Residue swaps in a minibinder against a Sphingomonadales thioesterase

The target is a thioesterase domain-containing protein from Sphingomonadales, possibly a single domain of it.

Target sequence: MSDRTNTGQPSNKQPTKFDPKSVHKFLGKIGHGGFLDMGFEGHGDDWVELSLNWREDLVADAKNGVLASSVVISLMDNACSIAIWNKVQEFRPQVTMDLRVDYLRPSPKGAKIFGRGICYHVTRRIGFVRGVAHNGDIDSPLAHVSGTFIRLPGGF

Starting binder: SKDMTKKEGIKEANRIAEEALKKIPGPKYRLMLKNFGFQVSAYIFLQVPDDDPNDSDEKKKKRQEEIKRVLSLLKRVADMIIDLDRQ

Backbone model:
């Protein structure tokens, strides 16, 4: 990273190494992910998969038990951001710049949902992601996601 | 002592994020802040050494300095997001 442009930029500390197997240690225990009780399902070279159990208090459509769109977006935002750390193996601070969601069908009542985040390209300043929300069959998705994250200079 | 424990650091990160969210009405920038708050909490959880009552004063000081540093980063990023929302 060549320069800082603002006083609010991260320090000159270098990013620490990110181990994707560490996700299970913190996911579901901290912050908004802890409130949603998110789980870690696995990872590959460029993807991670998270899960979220169905709960009555997360429903937007009480008649059909459809989870609120904000719940699905939160799952995918976390999955995609972690996918970038997984791809680069760096624990670097980043900021969601854009996240577009195409909702294909409603979440089934009672169903555990999954979010696969995929980091398909990384530049110095931007991580490019896409993802799929599904309820057990990734080829029959609930939603498609695409977006970008700004990668901050330096580590935390 | 006045040292902030790892658990207290995570709690303080949550408090900072919640206070900043009060200033952000738009859903895009609220999501951005929630995600960054999550990141700082994950960093503290994974990278800051666990509290040990037998730790030396030097170890406790290092832990406190690291927690303070990442909480300061959270405050600066939160301020940036608030400014973006006001655009």
């Amino acid at each position: 990273m060549s320069d800082r442009t603002n006083t609010g930029q991260p320090s000159n500390k270098q990013p620490t190494k990110f181990d994707p197997k560490s996700v299970h240690k913190f996911l579901g225990k901290i912050g908004h992910g802890g409130f949603l009780d998110m789980g870690f399902e696995g990872h590959g070279d460029d993807w991670v998969e998270l899960s979220l159990n169905w709960r009555e208090d997360l429903v937007a459509d009480a008649k059909n038990g459809v989870l609120a769109s904000s719940v699905v977006i939160s799952l995918m935002d976390n999955a995609c951001s972690i996918a970038i750390w997984n791809k680069v193996q760096e624990f670097r601070p980043q900021v969601t710049m854009d996240l577009r969601v195409d909702y294909l069908r409603p979440s089934p009542k009672g169903a555990k949902i999954f979010g696969r985040g995929i980091c398909y390209h990384v530049t110095r300043r931007i991580g490019f992601v896409r993802g799929v929300a599904h309820n057990g069959d990734i080829d029959s998705p609930l939603a498609h996601v695409s977006g970008t994250f700004i990668r901050l200079p330096g580590g935390f | 002592s006045k040292d902030m424990t790892k658990k207290e650091g995570i709690k303080e990160a949550n408090r900072i994020a919640e206070e900043a969210l009060k200033k952000i009405p738009g859903p895009k920038y609220r999501l951005m802040l929630k995600n960054f708050g999550f990141q700082v909490s994950a960093y503290i959880f994974l990278q800051v050494p666990d509290d040990d009552p037998n730790d030396s004063d030097e170890k406790k000081k290092k832990r406190q300095e690291e927690i303070k540093r990442v909480l300061s980063l959270l405050k600066r990023v939160a301020d940036m997001i608030i400014d973006l929302d006001r655009q």

All structures and binding effects here are computed predictions, not measurements.

Round 1 puts arginine in place of the binder's Lys68, a third-helix residue with no lasting target contact. Predicted outcome: essentially no change in affinity. Arginine keeps the charge and also finds no partner, which probably explains the tie. The running best stays.

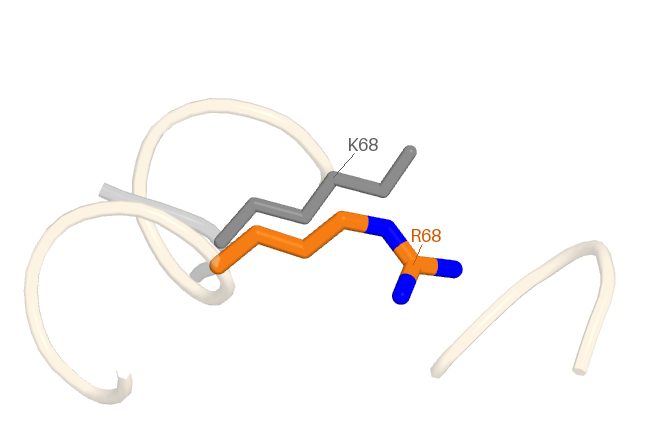
Arginine (orange) replaces Lys68 (gray), with no target residue (otherwise blue) near enough to draw. In every panel, a dashed line is a polar contact in that particular model; the text follows the consensus of the predictions, so the two can differ.

Round 2 tries leucine in place of Ala42, on the binder's second helix against target Phe26. Benchmarked against the running best, the variant is predicted to bind about equally. Leucine additionally reaches target Trp85 and Phe91, but contacts lost elsewhere may offset that gain. Alanine stays.

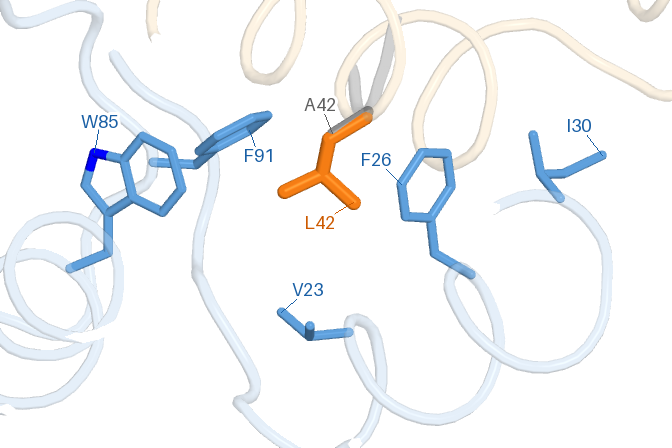
Leucine replacing Ala42, near target Phe26, Trp85 and Phe91.

Round 3 puts asparagine in place of the binder's Phe45, which lies against target Lys25 and Phe26. When the swap is modeled, the complex is largely unaffected. Asparagine retains only Phe26, suggesting the ring is dispensable. The swap is not kept.

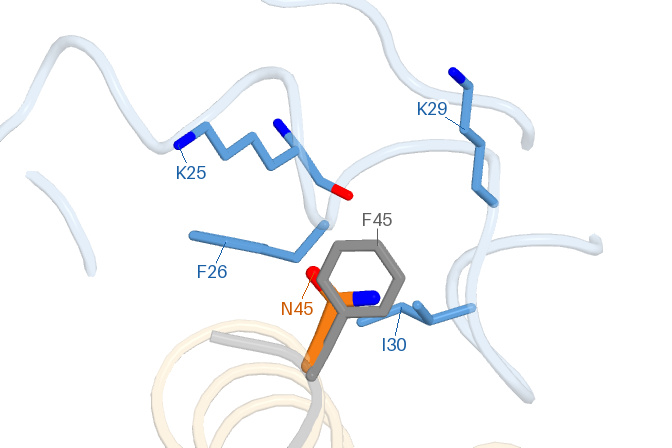
Asparagine replacing Phe45, near target Lys25 and Phe26.

Round 4 tests asparagine in place of the binder's Gln39, which meets target Trp85, Gln94 and Phe156 and hydrogen-bonds to the Gln94 backbone. The variant is predicted to be far less able to bind. No reliable bound arrangement emerges. Asparagine is one carbon shorter, so its amide probably cannot reach that backbone. Glutamine stays.

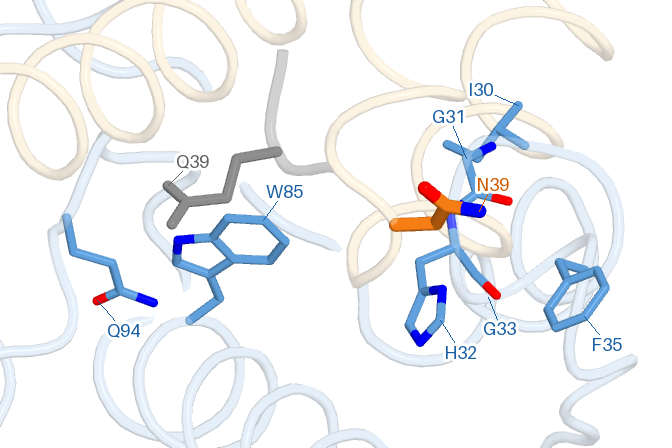
Asparagine replacing Gln39, overlaid on the earlier design's pose near target Trp85 and Gln94.

Round 5 puts valine in place of Leu31, which rests on target Ile73 and Asp77 from the binder's second helix. With valine included, the binder is expected to fall far short of the running best. Its placement on the target becomes uncertain. Shorter and branched next to the backbone, valine may both underfill the site and suit the helix less well. Leucine stays.

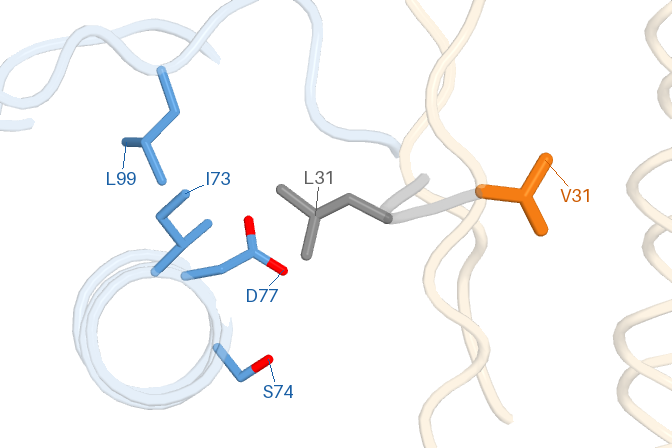
Valine replacing Leu31, near target Ile73 and Asp77.

Round 6 tries isoleucine in place of Leu73, a third-helix binder residue touching target Pro93 and Phe156. Predicted binding holds. Isoleucine keeps Phe156 and trades Pro93 for Pro10, apparently an even exchange of nonpolar contacts. The running best is unchanged.

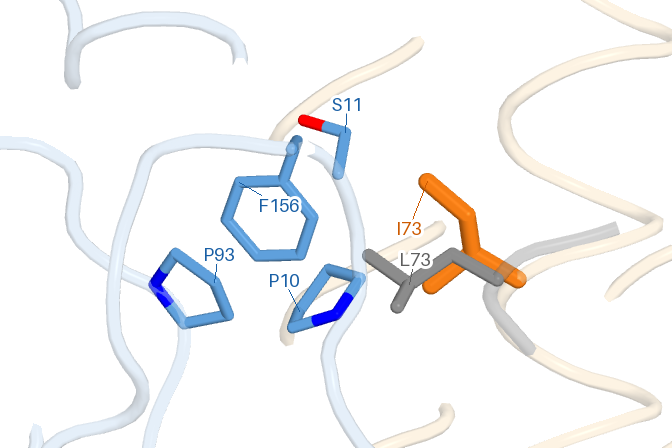
Isoleucine replacing Leu73, near target Pro10, Pro93 and Phe156.

Round 7 puts leucine in place of the binder's Arg69, which hydrogen-bonds to the backbone of target Phe156 and lies against the like-charged Lys13. Predicted outcome: little change in affinity. Leucine holds neither contact, so relief from repulsion may balance the lost bond, or both may matter little. Arginine stays.

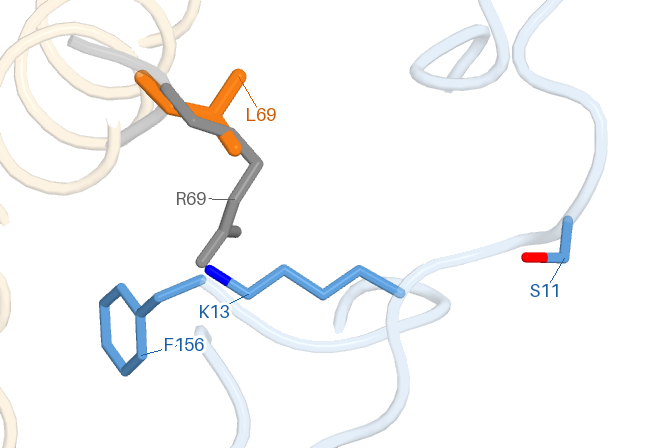
Leucine replacing Arg69, near target Lys13 and Phe156.

Round 8 tests valine in place of Ile10, where the binder's first helix touches target Ile30. Set against the running best, the variant comes out level in predicted binding. Valine still reaches Ile30, so the extra carbon seems unnecessary. The swap is dropped.

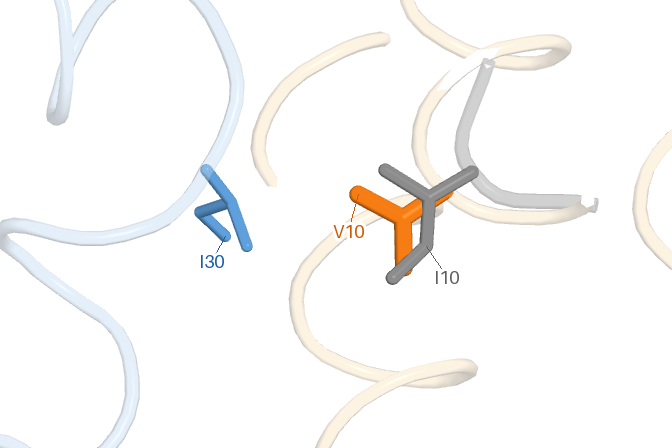
Valine replacing Ile10, beside target Ile30.

Round 9 puts methionine in place of the same binder residue, Ile10, next to target Ile30. In the model, the complex is about as stable as before. Methionine also keeps the contact, suggesting this spot accepts varied nonpolar shapes. Isoleucine stays.

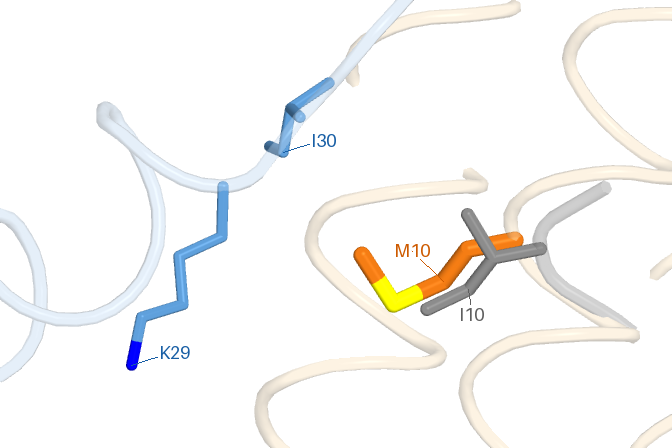
Methionine replacing Ile10, near target Lys29 and Ile30.

Round 10 tries methionine in place of the binder's Ala42, which faces target Phe26. The swap is expected to leave the binder about as able to bind. Like leucine, methionine adds target Trp85 and Phe91, while binder Phe38 and Ser41 leave target Ile30. Added bulk seems to redistribute contacts without net benefit, and alanine remains.

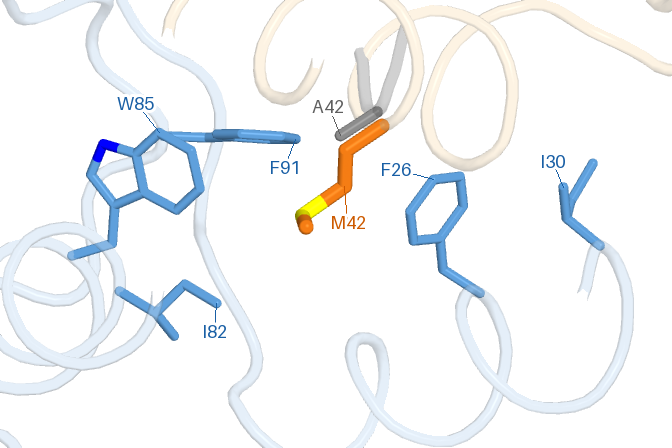
Methionine replacing Ala42, near target Phe26, Trp85 and Phe91.

Round 11 puts lysine in place of the binder's Arg69, the neighbor of target Lys13 and Phe156. With lysine included, the binder is predicted to track the running best closely. Lysine only grazes Lys13 and loses the backbone bond. Since charged and uncharged replacements both tie, the position probably contributes little. Arginine stays.

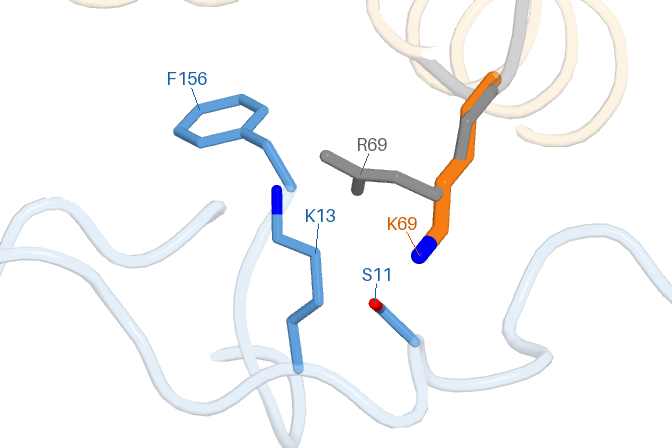
Lysine replacing Arg69, near target Lys13 and Phe156.

Round 12 tests tyrosine in place of the binder's Phe45, beside target Lys25 and Phe26. Computed binding stays level. Tyrosine keeps both and extends to target Lys29, plausibly a contact too exposed to add much. It is not carried forward.

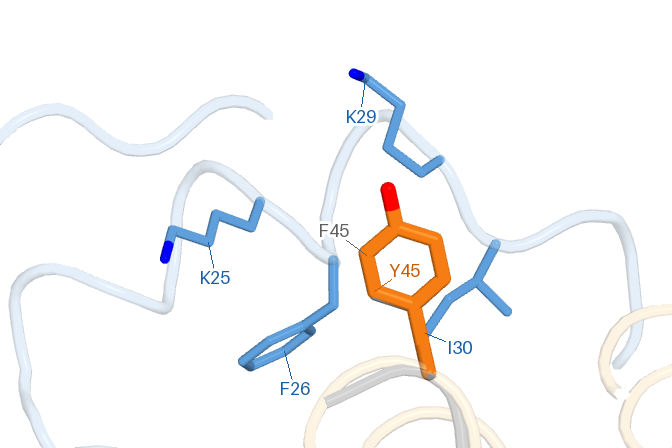
Tyrosine replacing Phe45, near target Lys25, Phe26 and Lys29.

Round 13 puts threonine in place of the binder's Arg76, which touches target Gly8 and hydrogen-bonds to the Gln9 backbone. Predicted outcome: affinity much the same. Threonine loses both contacts, which lie near the target's N-terminus and may be too mobile to matter. Arginine stays.

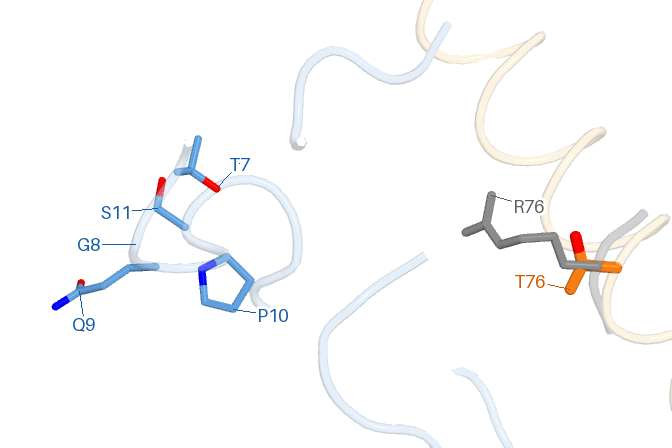
Threonine replacing Arg76, near target Gly8 and Gln9.

Round 14 tries glycine in place of the binder's Val70, which touches target Phe156. Compared with the running best, the variant is predicted to bind similarly. Glycine gives up the contact, but binder Arg69 settles against Phe156 and may compensate. Valine stays.

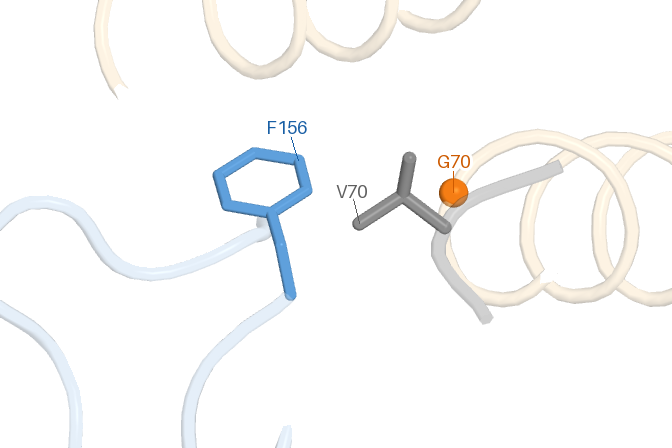
Glycine replacing Val70, beside target Phe156.

Round 15 puts leucine in place of the binder's Phe45, the partner of target Lys25 and Phe26. Modeling the swap leaves the complex's stability about where it was. Leucine touches only Phe26. Every residue tried here keeps that contact, which may be all the position needs. The running best stands.

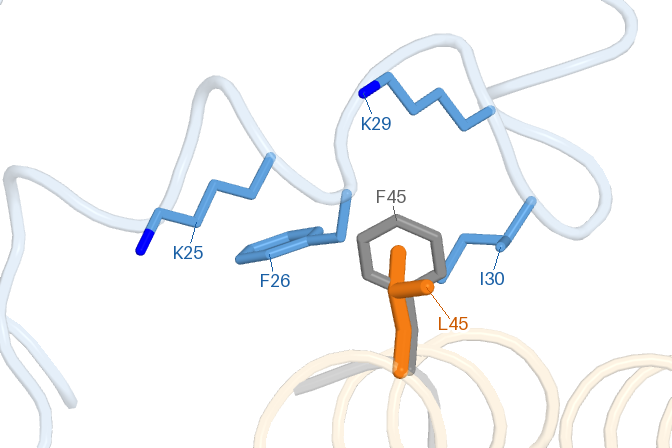
Leucine replacing Phe45, near target Lys25 and Phe26.

Round 16 tests glutamine in place of the binder's Ala42, opposite target Phe26. The variant is predicted to be less able to bind. Glutamine touches target Phe26 and Trp85, while binder Asn35 loses its hydrogen bond to target Ser81 and binder Phe38 leaves target Ile82. Leucine and methionine fit without penalty, so the likely cost is a polar amide among aromatic rings, rather than size. Alanine stays.

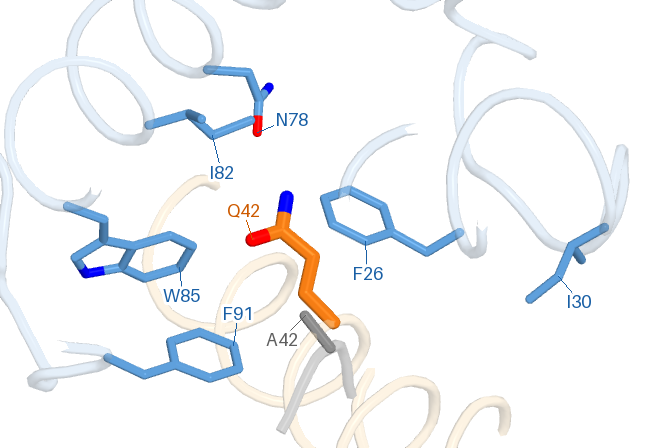
Glutamine replacing Ala42, near target Phe26, Ile82 and Trp85.

Round 17 puts histidine in place of Gly37, a second-helix binder residue with no persistent target contact. With histidine included, the binder is expected to outbind the running best. Histidine makes no lasting contact either, so the contacts do not explain the gain. Replacing flexible glycine may steady the main binding helix. This variant becomes the running best.

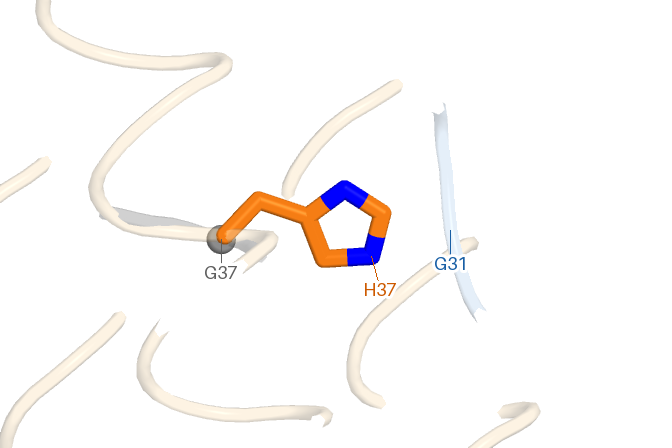
Histidine replacing Gly37, near target Gly31.

Round 18, with His37 retained, tries alanine in place of the binder's Gln47, which hydrogen-bonds to target Thr16 and touches Phe91. Predicted binding improves. Alanine keeps Phe91, and binder Tyr43 takes over the bond to Thr16. Binder Ser41 and Ala42 also gain target Phe26 and Trp85, respectively. The small, helix-favoring residue may let the helix sit closer. The swap is kept.

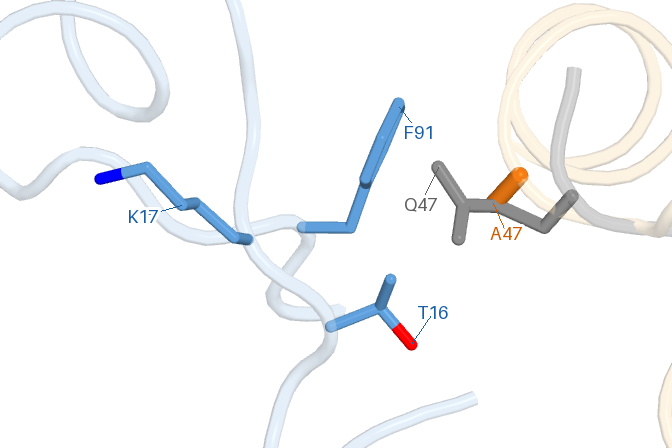
Alanine replacing Gln47, near target Thr16 and Phe91.

The best design overall carries His37 and Ala47. It is predicted to bind far better than the starting binder, with a confidently modeled interface.

Final binder: SKDMTKKEGIKEANRIAEEALKKIPGPKYRLMLKNFHFQVSAYIFLAVPDDDPNDSDEKKKKRQEEIKRVLSLLKRVADMIIDLDRQ

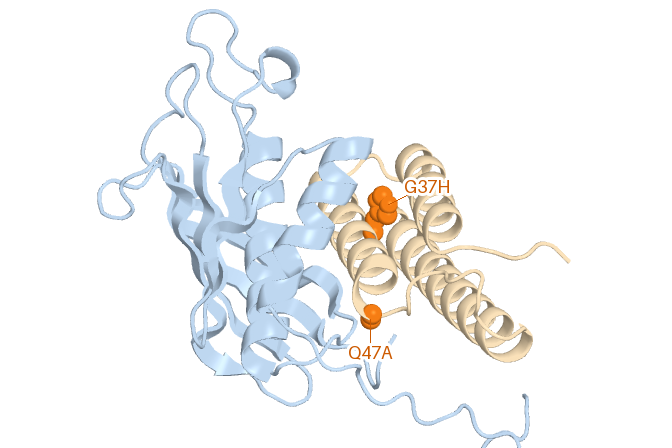
The final complex, with the target pale blue, the binder pale orange and the changed side chains as orange spheres.

For this target, the predictions favor an interface carried by the binder's second helix. Position 31 wants leucine against target Ile73 and Asp77, and position 39 wants a glutamine long enough to reach the target's Gln94 backbone. Shortening either brings a large predicted loss. Binder Asn35 hydrogen-bonds to target Asp77, Asn78 and Ser81, while binder Phe36, Phe38, Tyr43 and Leu46 cover surfaces around target Pro93, Phe26 and Phe91, though none of these is tested by a swap.

The predictions also favor histidine over glycine at binder position 37 and alanine over glutamine at 47. Position 42, among the target's aromatic rings, accepts small or larger nonpolar side chains, and glutamine is best avoided there. Binder positions 10, 45, 68, 69, 70, 73 and 76 tolerate the swaps tried without predicted benefit. Simply reaching more target residues does not raise predicted affinity here, and the gains seem to come from how the main helix is supported and seated.